Interface mutations in a minibinder against Immunity protein 22

The starting design is a 64-residue minibinder that rests three helices against a surface of helices and loops on its target, Immunity protein 22 of a polymorphic toxin system from the Chryseobacterium group. All structures here are computed, and every effect on binding is a prediction drawn from them, not a measurement.

Target sequence: MKIDISYIGKITIKSLRDYILDNELEDEKVIILNKYNFDDIILEHLSTYKESAKFPYYIIGTLIEEDPFSRISLNRIGVINDYDYDFDYNNEDSDLNFY

Starting design: QREQYRRNLKFLRKVMRKNREKFDDHNEWHELANILGKKDMTFDEFVEYLKSRGFIIDEELLKQ

Binder helix 1 covers the hydrophobic target residues Leu21 and Ile60 and forms salt bridges to target Asp27. Helix 2 meets the charged target residues Lys14, Arg17 and Asp22, while helix 3 lies against target Ile13, Tyr49, Phe98 and Tyr99. Each round mutates the incumbent, the best design so far. Residues belong to the binder unless marked as the target's.

Round 1. Arg6→Glu and Lys10→His replace the salt-bridge partners of target Asp27, while Leu9→Ala alters packing against target Ile60 and Gly61, and Ala33→Ser against target Phe98. The modelled interaction gets weaker. No reliable pose emerges, but removing positive charge and adding an acid beside an aspartate plausibly contributes.

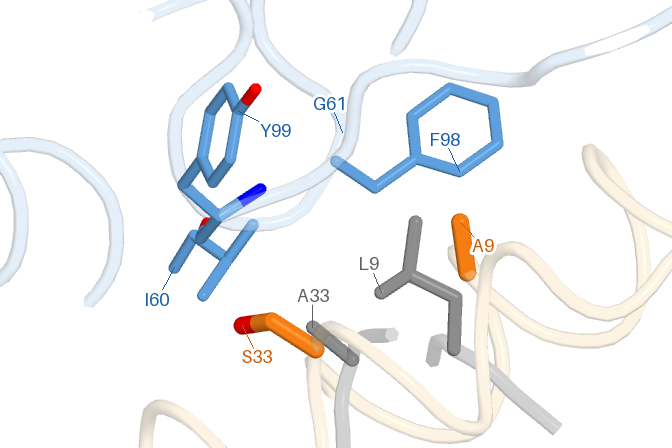
Ala33→Ser and Leu9→Ala near target Ile60, Gly61 and Phe98, with old side chains gray, new ones orange and target residues blue. Throughout, dashed lines are the polar contacts of just the one model drawn; a bond that most other predictions lack is treated as absent in the text.

Round 2. Lys10→Phe and Arg20→Glu change residues paired with target Asp27 and Asp22, respectively, and Met16→Leu and Arg17→Tyr change two that touch target Leu21. The set is predicted to be severely damaging. The binder cannot be placed with confidence, possibly because its charges no longer complement those aspartates.

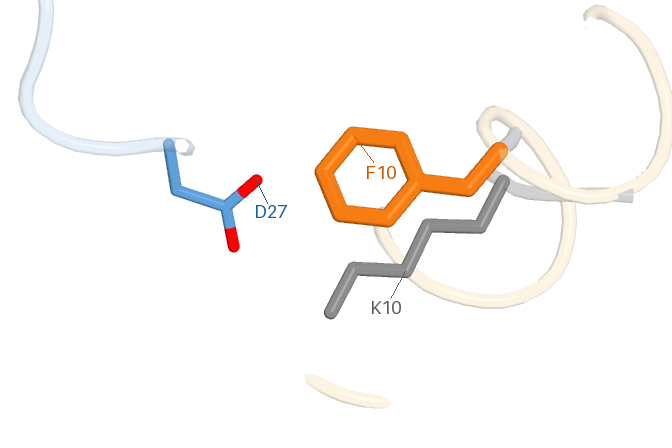
Lys10→Phe beside target Asp27, with the variant overlaid on the earlier design's pose.

Round 3. Leu9→Asp, Met16→Trp and Trp29→Phe alter side chains surrounding target Ile60, and His30→Trp replaces the hydrogen-bond partner of target Glu51. By the model, this variant is much less likely to bind. Its placement is uncertain, though a carboxylate and bulky new rings may fit the hydrophobic patch poorly.

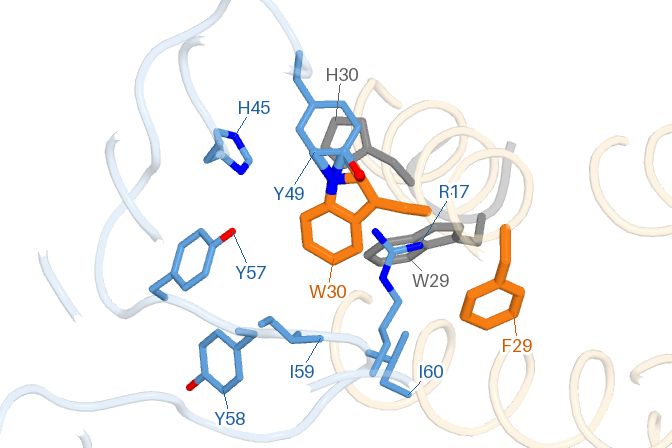
His30→Trp and Trp29→Phe among target Arg17, His45, Tyr49 and Ile60.

Round 4. Leu9→Phe enlarges a residue resting on target Ile60 and Gly61, and Arg17→Ile shortens one lying against target Leu21. The pair is predicted to be damaging. Without a dependable pose the cause is unclear, but hydrophobic character alone appears insufficient at these positions.

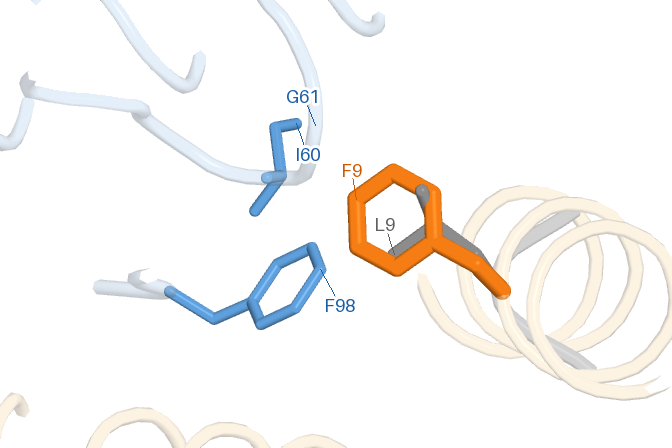
Leu9→Phe near target Ile60, Gly61 and Phe98.

Round 5. Lys10→Arg and Arg20→Gln change the partners of target Asp27 and Asp22. Phe23→Gln alters a residue whose backbone hydrogen-bonds to target Arg17, and Asn27→Phe one with no lasting contact. The modelled interaction gets much weaker, so the starting design remains the incumbent. The pose is unresolved; losing Arg20's charge is one possible cause.

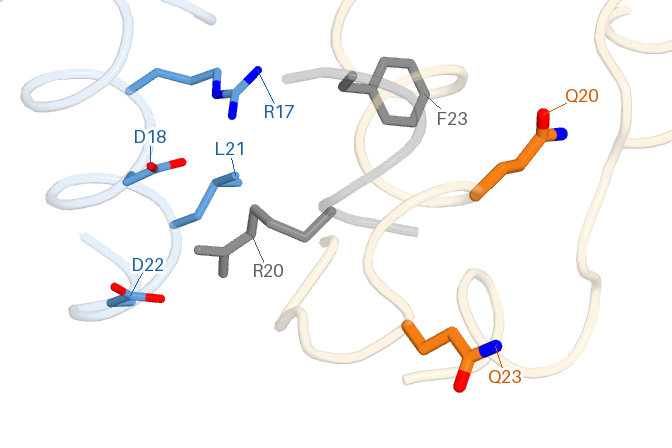
Arg20→Gln and Phe23→Gln, superposed on the earlier pose, near target Arg17, Asp18, Leu21 and Asp22.

Round 6. His26→Leu, Trp29→Ala, Ala33→Val and Gly37→Glu all fall in helix 3. His26 has no stable contact, Trp29 lies against target Ile13, Arg17, Ile60 and Tyr99, and Ala33 touches target Phe98, which Gly37 only grazes. The combination is predicted to be highly advantageous and becomes the incumbent. Leu26 now nestles among target Ile13, Lys14, Thr48 and Tyr49, and Val33 reaches target Ile60. Ala29 merely brushes target Arg17, Glu37 makes no steady contact, and Asp24 loses its salt bridge to that arginine. The new aliphatic packing probably outweighs the lost tryptophan contacts, although no single mutation can be credited.

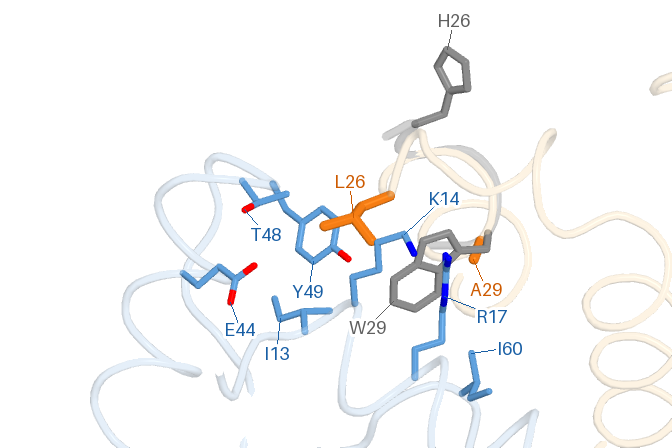
His26→Leu and Trp29→Ala among target Ile13, Lys14, Arg17, Thr48, Tyr49 and Ile60.

Round 7. Arg13→Val and Arg17→Met replace two arginines lying on target Leu21. Arg13 also hydrogen-bonds to target Thr62 and the backbone of target Leu25 and Ile60, while Arg17 touches target Glu24. Binding becomes far less likely, by the model. Both replacements still meet target Leu21, but the hydrogen bonds vanish and Lys10 switches from target Asp27 to target Glu28. Valine's side chain cannot donate hydrogen bonds, which probably accounts for part of the loss.

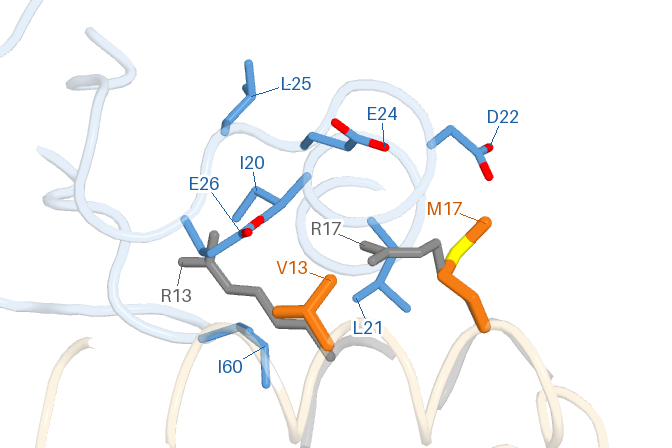
Arg13→Val and Arg17→Met around target Leu21, Glu24, Leu25 and Ile60.

Round 8. Lys10→His changes a partner of target Asp27, Phe23→Ile the backbone partner of target Arg17, Leu26→Lys the residue between target Ile13 and Tyr49, and Glu37→Ile a noncontacting position. The modelled interaction weakens. His10 holds a hydrogen bond in place of the salt bridge, Ile23 loses the backbone bond, and Lys26 only skims target Thr48 and Tyr49. A charged side chain seems ill suited to leucine's largely nonpolar site.

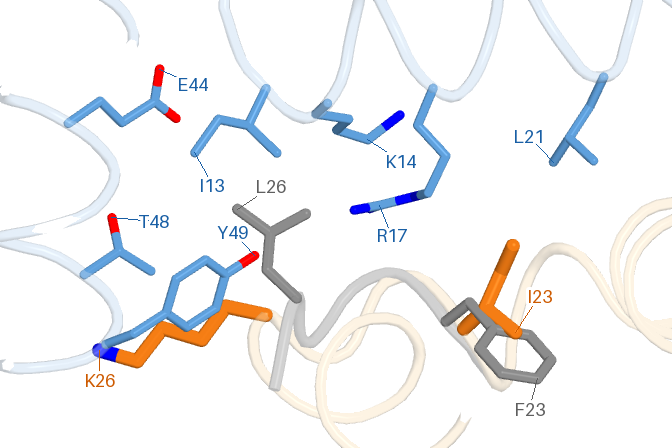
Leu26→Lys and Phe23→Ile near target Ile13, Arg17, Leu21, Thr48 and Tyr49.

Round 9. Leu9→Arg and Arg13→Lys alter two contacts with target Ile60, alongside Phe23→Tyr at target Arg17 and Glu37→Gly off the interface. These mutations are predicted to be very damaging. No trustworthy pose results. Charge at position 9 may be unwelcome, and lysine may not reproduce the spread of hydrogen bonds from arginine's guanidinium group.

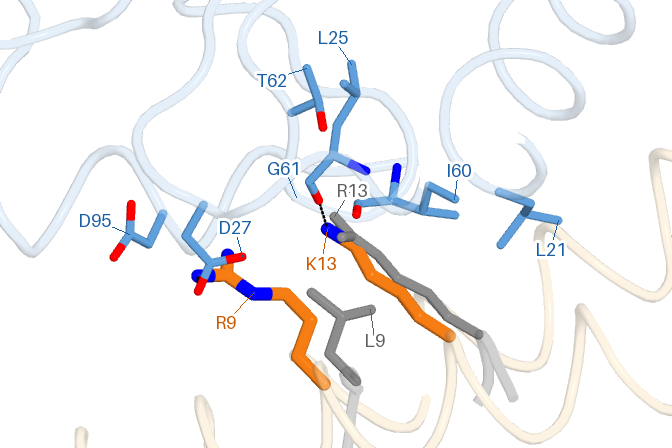
Arg13→Lys and Leu9→Arg near target Leu25, Ile60, Gly61 and Thr62.

Round 10. Gln1→Phe changes the noncontacting amino terminus, and Arg13→Ser shortens the residue bonded to target Leu25, Ile60 and Thr62. The modelled interaction gets far weaker. Ser13 touches target Glu26 but makes none of those bonds, Val33 leaves target Ile60, and Arg20 loses a salt bridge to target Asp18. Since Phe1 makes no steady contact either, losing Arg13 is the likelier cause.

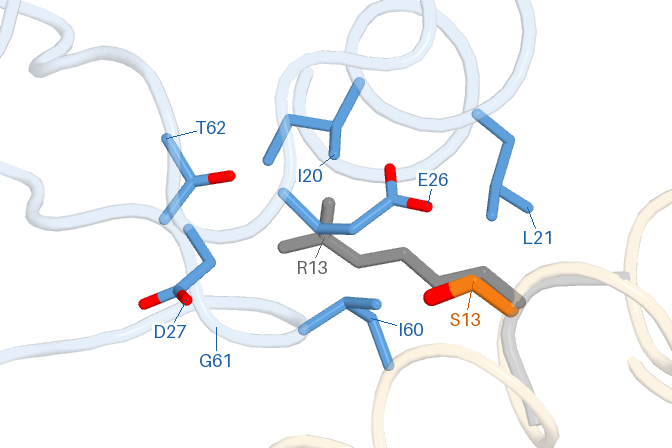
Arg13→Ser near target Leu21, Glu26, Ile60 and Thr62.

Round 11. Leu26→Met and His30→Ser change two neighbours of target Tyr49, of which His30 also bonds to target Glu51. The model rates the variant much less likely to bind. Its contacts cannot be assigned reliably, but serine may be too short to replace histidine, and flexible methionine may fit less snugly than leucine.

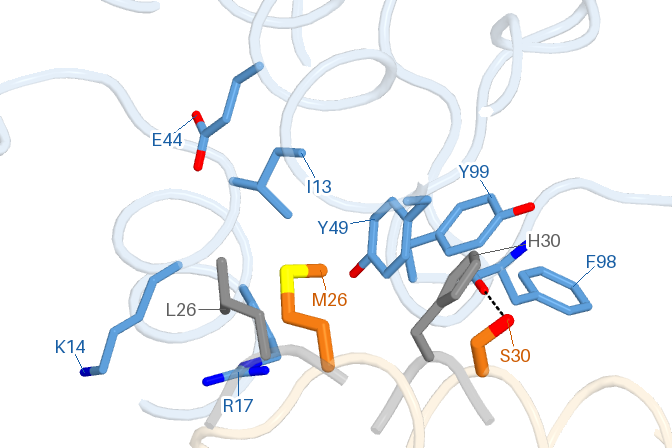
Leu26→Met and His30→Ser near target Ile13, Lys14 and Tyr49.

Round 12. Asp24→Leu and Glu28→Leu replace two acids, the first in marginal contact with target Lys14 and the second with no regular partner. The pair is predicted to be advantageous and is carried forward in the new incumbent. Leu24 only grazes target Lys14 and Arg17, and Leu28 stays off the target, so direct contacts do not explain the gain. Reduced negative charge near an acidic target, or more stable binder helices, might contribute.

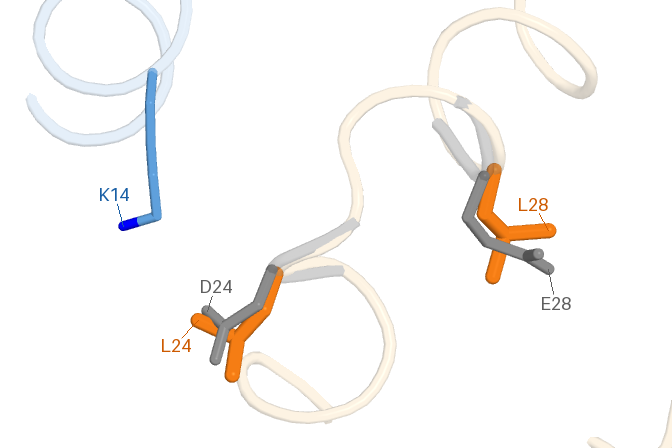
Asp24→Leu and Glu28→Leu with target Lys14.

Round 13. Arg13→Val replaces the hydrogen-bond donor to target Leu25, Ile60 and Thr62, and Asn27→Asp changes a residue lightly touching target Thr48 and Tyr49. The result is a weaker modelled interaction. Val13 lies against target Glu26 and Ile60, while Asp27 and Val33 lose contact. Arg17 gains a salt bridge to target Glu26 and a bond to the backbone of target Leu21, perhaps partly compensating in a way unavailable in round 7.

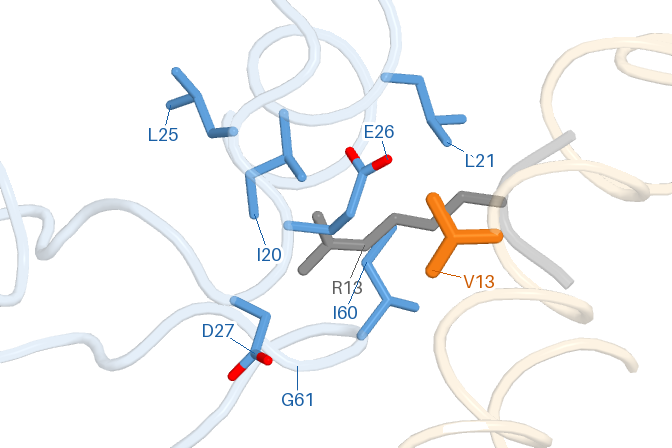
Arg13→Val near target Leu21, Leu25, Glu26 and Ile60.

Round 14. Lys10→Tyr, Met16→Trp, Phe23→Asp and Leu26→Lys alter residues whose contacts include target Asp27, Ile60, Arg17 and Ile13, respectively. Together they are predicted to be strongly damaging. Tyr10 hydrogen-bonds to target Asp27 without pairing charges, Trp16 misses target Ile60, Asp23 disengages, and Lys26 retains only target Thr48. Lost hydrophobic packing is a likely contributor, as in round 8.

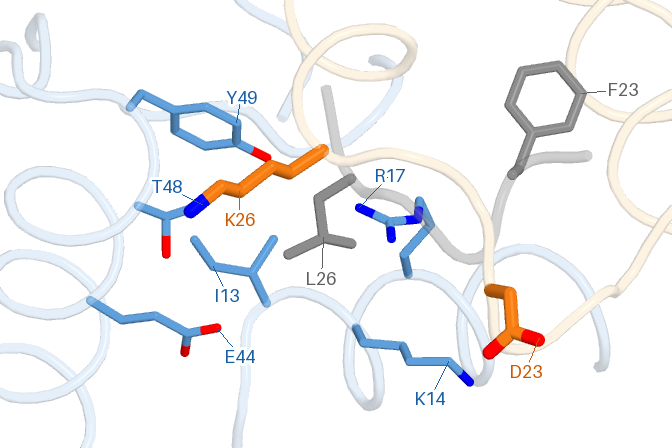
Leu26→Lys and Phe23→Asp near target Ile13, Arg17, Thr48 and Tyr49.

Round 15. Arg13→Trp changes the partner of target Thr62 and nearby backbone, Phe23→Glu that of target Arg17, and Leu26→Tyr and His30→Tyr the pair against target Tyr49. By the model, binding is far less likely. No convincing arrangement is found, and the larger rings may crowd both sites.

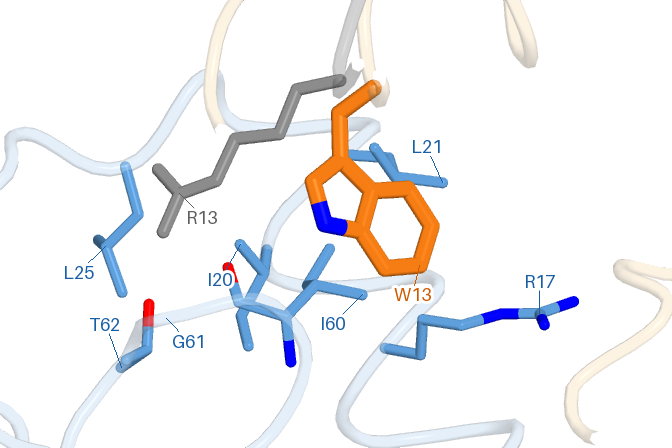
Arg13→Trp, overlaid on the earlier pose, among target Leu21, Leu25, Ile60 and Thr62.

Round 16. Leu9→Tyr and Arg13→Lys change residues meeting target Ile60, Phe23→Leu one bonded to target Arg17, and Leu26→Ser one seated between target Ile13 and Tyr49. The modelled interaction weakens sharply. The geometry is uncertain, but serine offers little nonpolar surface, and lysine again may substitute poorly for arginine.

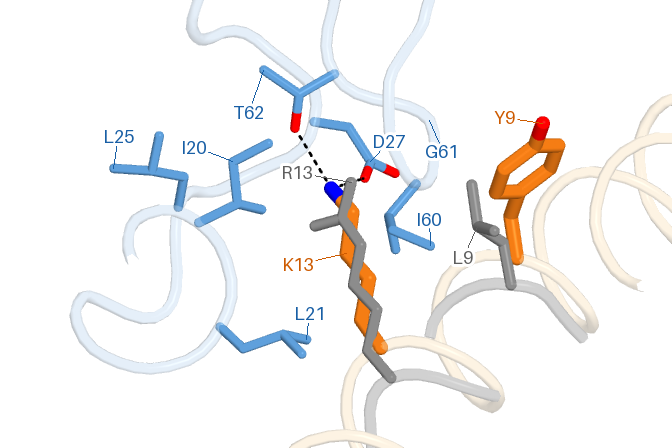
Arg13→Lys and Leu9→Tyr near target Leu25, Ile60, Gly61 and Thr62.

Round 17. Arg13→Tyr and Arg17→Met replace arginines on target Leu21, while Phe23→Asp and His30→Tyr alter the hydrogen-bond partners of target Arg17 and Glu51. This set is predicted to be heavily damaging. The model gives no secure pose; loss of the Arg13 hydrogen bonds would fit earlier rounds.

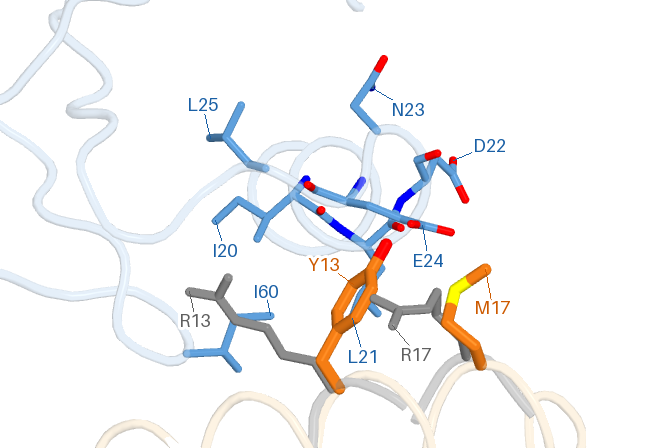
Arg13→Tyr and Arg17→Met, superposed on the earlier pose, near target Leu21, Glu24, Leu25 and Ile60.

Round 18. Ala29→Tyr enlarges a residue that scarcely reaches target Arg17, and His30→Tyr replaces the contact with target Tyr49 and Glu51. The variant is much less likely to bind, by the model. Tyr29 lies against target Arg17 and Ile60 and bonds to the latter's backbone, and Tyr30 bonds to target His45 and Glu51. However, Lys10 loses its salt bridge to target Asp27, and Val33 leaves target Ile60. The rings may gain local contacts at the expense of the overall fit.

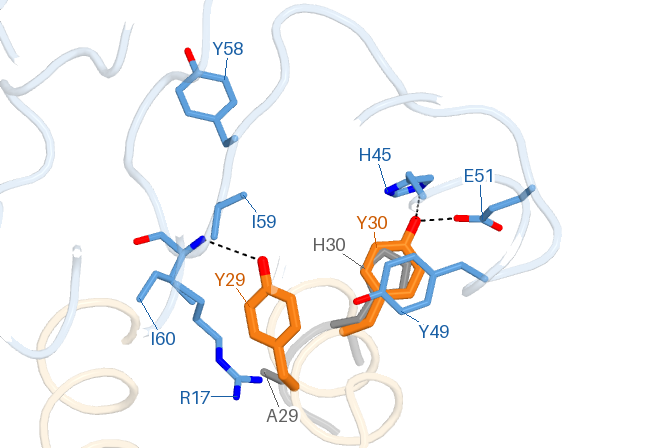
His30→Tyr and Ala29→Tyr among target Arg17, His45, Tyr49, Glu51 and Ile60.

The best design overall is the incumbent from round 12, carrying Asp24→Leu, His26→Leu, Glu28→Leu, Trp29→Ala, Ala33→Val and Gly37→Glu. Its interface is modelled with confidence, and its predicted interaction is much stronger than that of the starting design.

Final design: QREQYRRNLKFLRKVMRKNREKFLDLNLAHELVNILEKKDMTFDEFVEYLKSRGFIIDEELLKQ

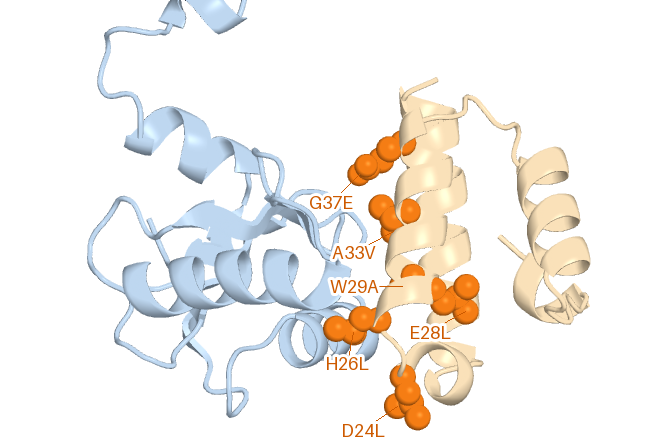
The whole final complex, with the target pale blue, the binder pale orange and side chains that differ from the start as orange spheres.

Because every round combines mutations, the preferences of individual positions are inferences. The predictions most consistently favor arginine at position 13, where it lies on target Leu21 and hydrogen-bonds to target Thr62 and the backbone of target Leu25 and Ile60. Every variant replacing it fares worse, even with lysine. Around it they favor aliphatic Leu9 and Met16 on target Ile60, Arg17 along target Leu21, and Phe23 with its backbone bond to target Arg17. Positive charges suit the bordering acids, with Arg6 and Lys10 at target Asp27 and Arg20 at target Asp18 and Asp22.

On helix 3, the predictions favor compact side chains: Leu26 among target Ile13, Lys14, Thr48 and Tyr49, a small Ala29, His30 at target Tyr49 and Glu51, and Val33 on target Ile60. They also prefer leucines to acids at the peripheral positions 24 and 28. They disfavor removing the basic residues that face target acids, placing charged or small polar residues at positions 9 and 26, and adding large rings at positions 9, 16, 29 or 30, even where those rings make new contacts.